# Fitting a minibinder to a UbiE/COQ5 methyltransferase

The surface covered by the binder was largely hydrophobic, a spread of methionines, prolines and aromatic rings with charged residues around it. It belonged to a UbiE/COQ5 methyltransferase from Cordycipitaceae, and we followed a helical, 73-residue minibinder against it. Every structure and outcome here reflects a prediction model's view of the interface, with nothing measured in a lab.

Target sequence: MSAHAGNMEKMSSTLSGSFSEADKHENTWVRTSKTIIAKLAAPLLPKMGLTADRTAPVTLLDNAAGAGVMAQEVNRTLPRTTLQAGSILATDFSEALVGITQERIKTEGWINTEARVADAQDTKLPDNTYSHVSILLGLHIIPNPDAAVKEAIRVLKPGGVFGATTFPTHTENKFWFADVKTAFDAMPFDAPLPDKMPMQMHDSGTWYEPAWVATHLESLGLKDVKVNVQGDSYYIRSADEFIDMFGMMLGFVTKMFWSEEQLAAHSADEVKALVHKHLVEKHKGQGWEVKWDVIYMTGRVDK

Starting binder: MEDSPSSRYRRYFRRKLEKFREAVDNGDDDFDDDDMLRLVWWAFTAYMLFGDEELFEEAVEVVRRLRRKRRRR

Modelled complex:
């Protein structure tokens, strides 16, 4: 058995926690897609004209789809007859995520939906084919975001709609990171963590700045560009649920920011227990709101 | 056999990582907090999205070197 096989799955299971026995059999990507990320994605749908009263067919490319959140929300939102008249293609560069989405299509019964491995920067899909293209939480990760937007424009039909999301800078709504930061700061030993996480993985523009995004999308040829920063929250019922949803991030941040000596001195179970204890105290044994701000962007192709 | 998209992204990340490693080896001291945190996201992608432990450990090593170099300043 290869030492590198299943690292994504292994790391996820090691730090996802053991606090919810019923939920341990569901992949963390699927669980978060059904809950917190679904709530984050939902506002993009009406901004793209993907509403419960839509009758015109939709041929959607869900590009950089992850575990299929956009396809999920479109299946949950559009009328059955509209879904039957159109199609959804969910693509991602990760073979593992595509596999997860392919299983979801079968078990959740998504209509006219297919998942495939593709590079958002060069999909090899035909010109002028899709009515809608979405890139949910992808433009800050994709190495060449301009290539991804130009590719979306290429595959969109005349009059087609582009939609995407990124995270803004300079927000107090720091998602899961806020609670991890206070927990690490409260530890009875040195638990290094930076003051903030990066907003994007590349150095091609400032996709975390709404004004820049609006101007830039226009410069790439999109029309009727709308860019909105919109916040929301998800009610985390307990410290147990937080660890269940975000425990994998503890493994990531400790491996990234702690020395080998620190990792040897403090087991993953100890770290998880200390984070759990801190969150119970911080939130007085109650649930709380995990908050985010997201940049929602849309544009229309005029070709 | 064609390159898979994940293979292309892994090569991109490895190339960027090697540039940082080479810059550190050569005494280039223009790296800032954003450069280090960008390496963090590349490591996240390698491990959490690809399951590529080797690439992740390489990224961890570079980040640790950059932190040591910055402490000396």
């Amino acid at each position: 058995m290869s030492a590198h096989a299943g690292n994504m799955e292994k790391m996820s299971s090691t730090l996802s926690g053991s606090f919810s026995e019923a939920d341990k059999h569901e992949n963390t990507w699927v669980r978060t897609s059904k809950t917190i990320i679904a709530k984050l994605a939902a506002p993009l749908l009406p901004k793209m004209g993907l509403t419960a009263d839509r009758t015109a067919p939709v041929t959607l490319l869900d590009n950089a789809a992850g575990a299929g959140v956009m396809a999920q929300e479109v299946n949950r939102t559009l009328p059955r007859t509209t879904l039957q008249a159109g199609s959804i293609l969910a693509t991602d560069f990760s073979e593992a995520l595509v596999g997860i989405t392919q299983e979801r299509i079968k078990t959740e019964g998504w209509i006219n939906t297919e998942a495939r491995v593709a590079d958002a920067q060069d999909t090899k899909l035909p010109d002028n084919t899709y009515s809608h293209v979405s890139i949910l939480l992808g433009l800050h990760i994709i190495p060449n975001p301009d290539a991804a937007v130009k590719e979306a424009i290429r595959v969109l039909k005349p009059g087609g709609v582009f939609g995407a999301t990124t995270f803004p800078t300079h927000t107090e709504n720091k998602f899961w990171f806020a609670d991890v930061k206070t927990a690490f700061d409260a530890m009875p030993f040195d638990a290094p963590l930076p003051d903030k996480m990066p907003m994007q993985m590349h150095d091609s523009g400032t996709w975390y700045e709404p004004a820049w995004v609006a101007t830039h999308l226009e410069s790439l040829g999109l029309k009727d560009v709308k860019v909105n920063v919109q916040g929301d929250s998800y009610y985390i019922r307990s410290a147990d649920e937080f660890i269940d949803m975000f425990g994998m991030m503890l493994g990531f941040v400790t491996k990234m920011f702690w020395s080998e000596e620190q990792l040897a001195a403090h087991s993953a179970d100890e770290v998880k227990a200390l984070v759990h204890k801190h969150l119970v105290e911080k939130h007085k044994g109650q649930g709380w709101e995990v908050k985010w701000d997201v940049i929602y962007m849309t544009g229309r192709v005029d070709k | 056999m064609e390159d898979s998209p994940s293979s292309r992204y892994r090569r991109y990340f490895r190339r960027k990582l090697e540039k940082f490693r080479e810059a550190v080896d050569n005494g280039d001291d223009d790296f800032d907090d954003d450069d280090m945190l960008r390496l963090v996201w590349w490591a996240f992608t390698a491990y959490m999205l690809f399951g590529d432990e080797e690439l992740f450990e390489e990224a961890v090593e570079v980040v640790r070197r950059l932190r040591r170099k910055r402490r000396r300043r």

Each candidate was made from the reference, the best design up to that point, and compared with it.

## 1. Position 45

T45V scored level with the reference, our starting design. In the binder's second helix, threonine had rested against the target's Met201. Valine, which swaps a hydroxyl for a methyl, kept that contact and reached Ile141. Elsewhere, binder Asp34 lost its salt bridge to Lys196. The mutation was not retained.

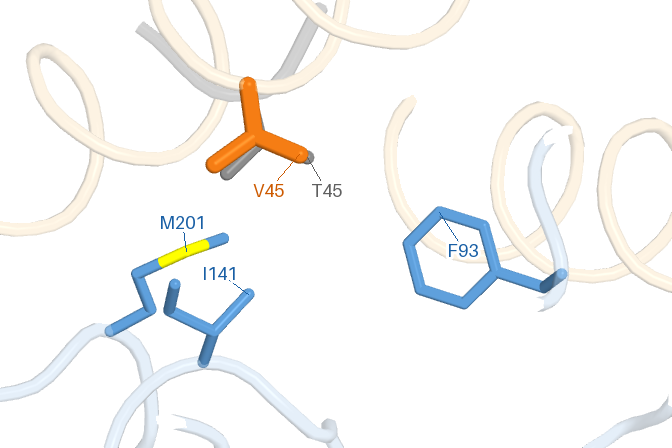
T45V, with the old side chain gray, the new one orange, and target residues Phe93, Ile141 and Met201 blue. The close-ups each come from a single predicted structure, whose polar contacts are dashed; the text goes by what most predictions agree on, which may be fewer bonds.

## 2. Position 49

L49M left predicted affinity about the same and was set aside. Late in the second helix, this side chain traded the target's Trp29 for Phe93, apparently one aromatic partner being as good as another. Its backbone hydrogen bond to Ser94 survived.

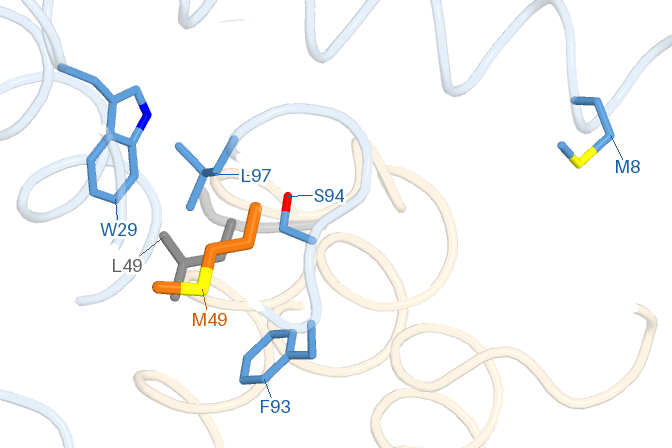
L49M with target residues including Trp29, Phe93 and Ser94.

## 3. Position 5

P5L underperformed in silico. In the binder's opening loop, proline had nestled against the target's Phe93, Val117, Ala118 and Asp119. Leucine lost Val117, and binder Leu49 separately lost Trp29. Proline's compact, rigid ring may have suited this spot better, and it stayed.

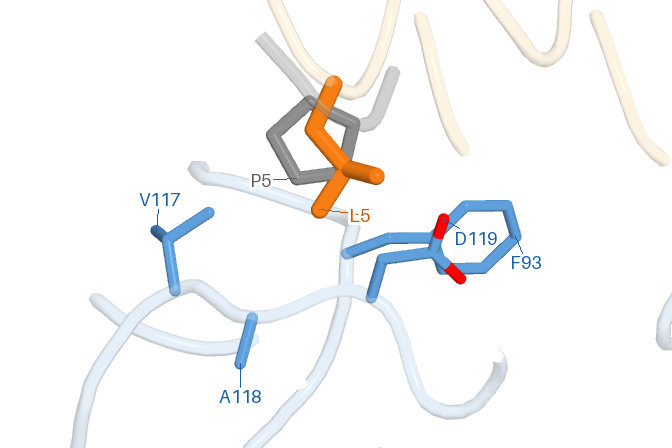
P5L beside target Phe93, Val117, Ala118 and Asp119.

## 4. Positions 5, 54 and 60

Together, P5S, E54R and V60A were predicted to diminish binding, and all were dropped. Serine hydrogen-bonded to the backbone of target Asp119 but gave up Val117 and Ala118. In the third helix, position 54 had no lasting partner before or after, Ala60 still met Met256, and binder Arg64 lost its salt bridge to Glu260. Losing proline again was a plausible cause, though not an isolated one.

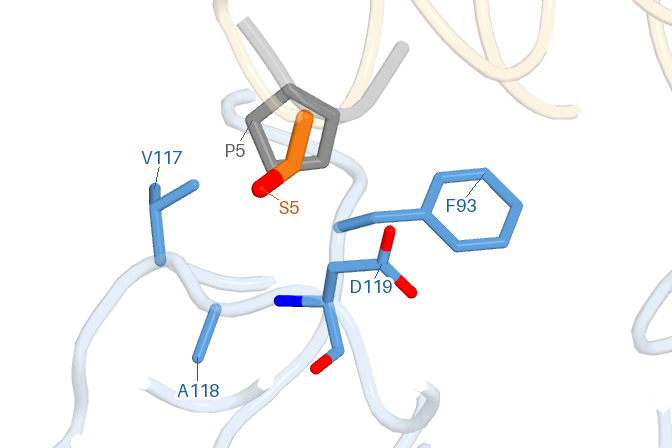
P5S near target Phe93, Val117, Ala118 and Asp119.

## 5. Position 9

Y9L performed on a par with the reference, which stood. In the first helix, tyrosine had touched the target's Phe93, Gln121 and Pro143 and hydrogen-bonded to Asp119. Leucine kept only Phe93 and Pro143, suggesting that the hydrophobic contacts mattered more than the polar ones.

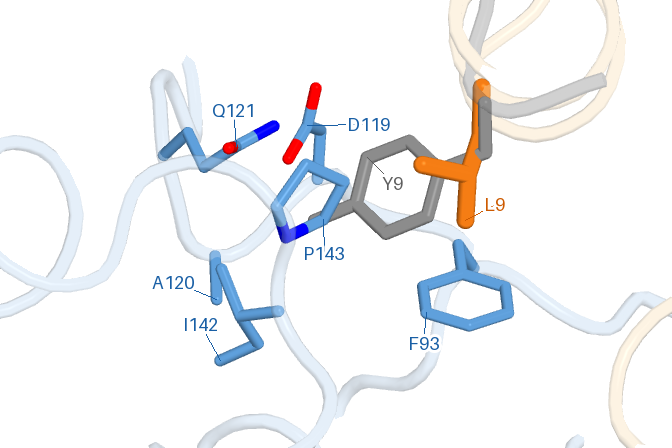
Y9L among target residues including Phe93, Asp119 and Pro143.

## 6. Position 47

With Y47F, predicted affinity hardly moved, so tyrosine remained. Without its hydroxyl, this second-helix ring shifted from the target's Met11 to Leu15, another nonpolar partner. Binder Leu37 also lost Phe257, and Arg64 approached the similarly charged Lys255, at no evident net cost.

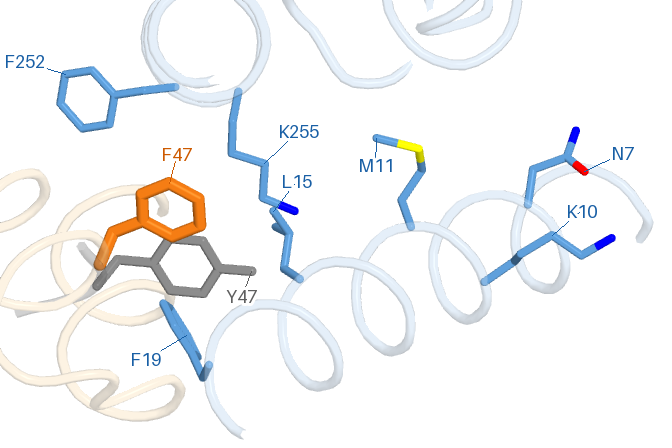
Y47F with target residues including Met11 and Leu15.

## 7. Positions 37, 43 and 56

The combination of L37A, A43V and F56H scored below the reference and was discarded. Leu37, in the second helix, had covered the target's Pro194, Lys196, Pro198 and Phe257; alanine only grazed the first three. In the third helix, His56 lost Phe252 and merely brushed Lys255 and Met256. Val43 added Phe252 to its Met256 contact, but the thinner hydrophobic coverage at 37 and 56 probably outweighed such gains.

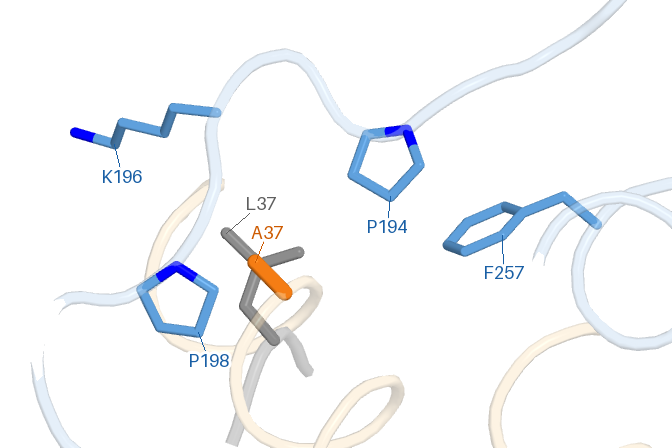
L37A facing target Pro194, Lys196, Pro198 and Phe257.

## 8. Position 9

Y9W neither outperformed nor underperformed in silico, and was not kept. Tryptophan preserved the contacts with target Phe93 and Pro143 and the hydrogen bond to Asp119, while exchanging Gln121 for Ile142. Taken with leucine, this suggested that various large hydrophobic side chains could serve here.

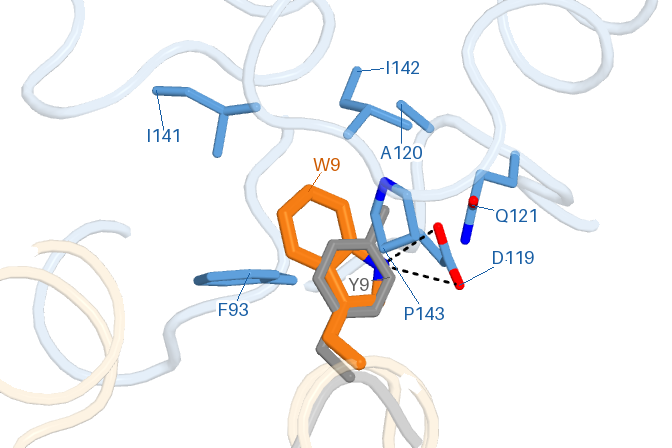
Y9W with target residues including Phe93, Asp119, Ile142 and Pro143.

## 9. Positions 9, 42 and 50

For Y9N, W42F and F50V together, predicted affinity was lower, and the reference held. Small, polar Asn9 retained only the target's Phe93. In the second helix, Phe42 still touched Met201 but lacked tryptophan's ring NH and lost the hydrogen bond to that residue's backbone. Val50 stayed against Phe93. Binder Glu61 also neared Glu260, a possible repulsion. The blame could not be divided.

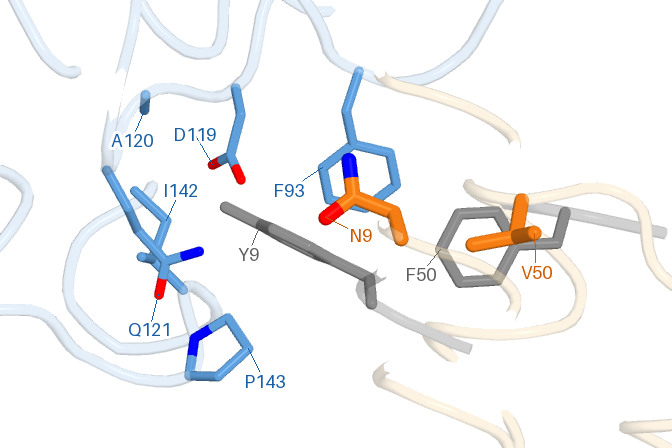
Y9N and F50V with target residues including Phe93, Asp119 and Pro143.

## 10. Position 54

E54A made no appreciable difference to predicted binding and was left behind. Neither glutamate nor alanine engaged the target consistently from this third-helix position, which probably explained the indifference.

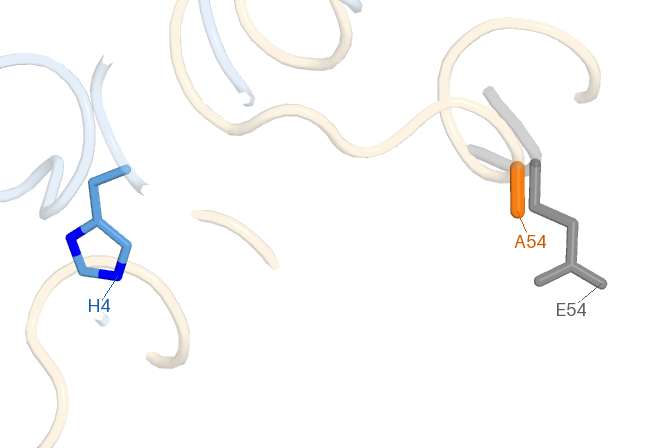
E54A and the target's His4.

## 11. Positions 40, 43 and 49

V40A, A43V and L49Y jointly scored about even with the reference, and none was adopted. Along the second helix, Ala40 kept the target's Met256 but lost Phe252 and Phe257, while Val43 slipped off Met256. The larger Tyr49 added Phe93, Leu97 and Ile141 to Trp29, and binder Trp41 gained Trp176 and Phe252. Gains and losses may have cancelled.

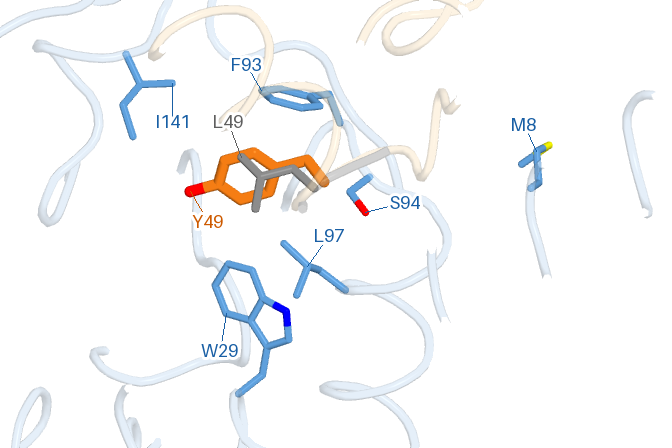
L49Y among target residues including Trp29, Phe93, Leu97 and Ile141.

## 12. Positions 45, 48 and 50

T45V, M48Y and F50L together outperformed the reference in silico by a wide margin, and this candidate replaced it. All lay in the second helix. Methionine 48 had simply touched the target's Met248; tyrosine kept that contact, hydrogen-bonded to the Met248 backbone and reached Phe252. Val45 added Phe93 to Met201, and Leu50 still met Phe93.

Since T45V alone had been neutral, the gain seemed to need at least one of the others. Tyrosine's pairing of an aromatic ring with a hydrogen bond was an attractive explanation, but it was never tested alone.

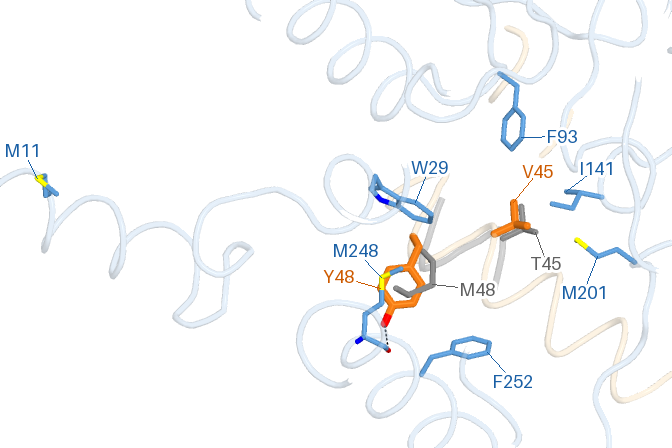
M48Y and T45V with target residues including Phe93, Met201, Met248 and Phe252.

## 13. Position 56

F56Y was predicted to boost binding further, and this candidate became the reference. The third-helix ring stayed against the target's Phe252 and Lys255 but left Met256, and its new hydroxyl showed no hydrogen bond to the target, so local contacts did not explain the gain.

A wider adjustment may have contributed. Binder Arg8 gained a salt bridge to Asp122 and Tyr9 reached Ile142, although Pro5 lost Phe93 and Arg64 lost its hydrogen bond to the Trp258 backbone.

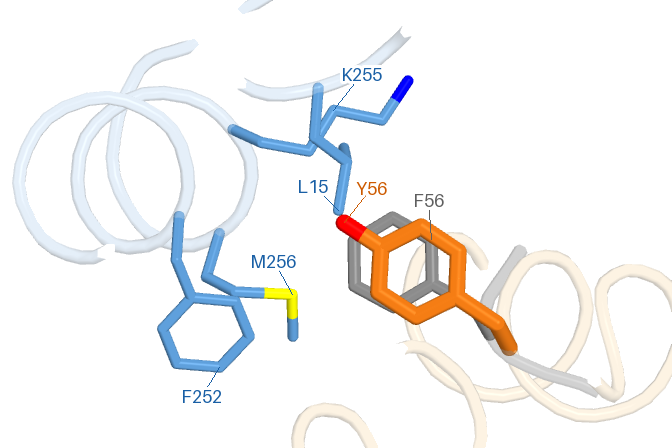
F56Y beside target Leu15, Phe252, Lys255 and Met256.

## 14. Positions 40, 42 and 60

With V40L, W42F and V60E, predicted affinity was far lower, and the reference was kept. Leu40 lost the target's Met197. Phe42 lost Pro143 and the hydrogen bond to the Met201 backbone. Glu60 lost Lys255 and placed a charge against nonpolar Met256, probably a poor match. The new Asp122 and Ile142 contacts vanished too. W42F had now appeared in two lower-scoring combinations, which was suggestive without isolating it.

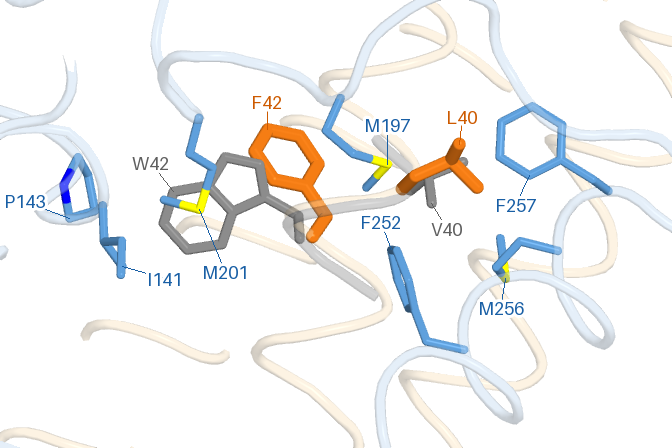
V40L and W42F with target residues including Pro143, Met197, Met201 and Phe252.

## What this target wants

The best design overall was candidate 13, carrying T45V, M48Y, F50L and F56Y. It scored far above the start, with a confidently predicted interface.

Final binder: MEDSPSSRYRRYFRRKLEKFREAVDNGDDDFDDDDMLRLVWWAFVAYYLLGDEELYEEAVEVVRRLRRKRRRR

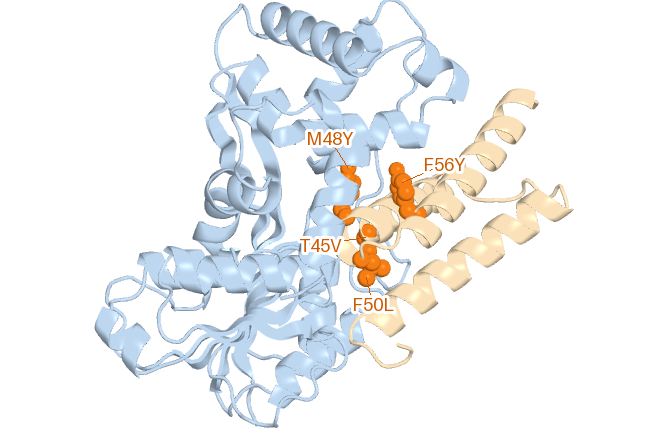
The final complex, with the target pale blue, the binder pale orange and side chains that differ from the start as orange spheres.

The predictions favored a hydrophobic second helix at the heart of the interface. Binder Leu37, Val40, Trp41 and Phe44 covered the target's surface around Met197, Pro198, Met249 and Phe252, while Val45, Leu49 and Leu50 gathered at Phe93. Trp42 and Tyr48 supplied rings that also hydrogen-bonded to the target's backbone, at Met201 and Met248.

On the flanks, the model preferred proline at 5, a large hydrophobic residue at 9 and tyrosine at 56. Binder Arg8 paired with the target's Asp119 and Asp122, and Arg64 with Glu260. Positions 47, 49 and 54 tolerated the single substitutions tried.

The clearest thing to avoid was replacing Pro5. With less certainty, because these mutations came in groups, the predictions also argued against shrinking Leu37, removing Trp42's hydrogen-bond donor, putting smaller polar residues at 9 or 56, and setting a charge against the target's Met256.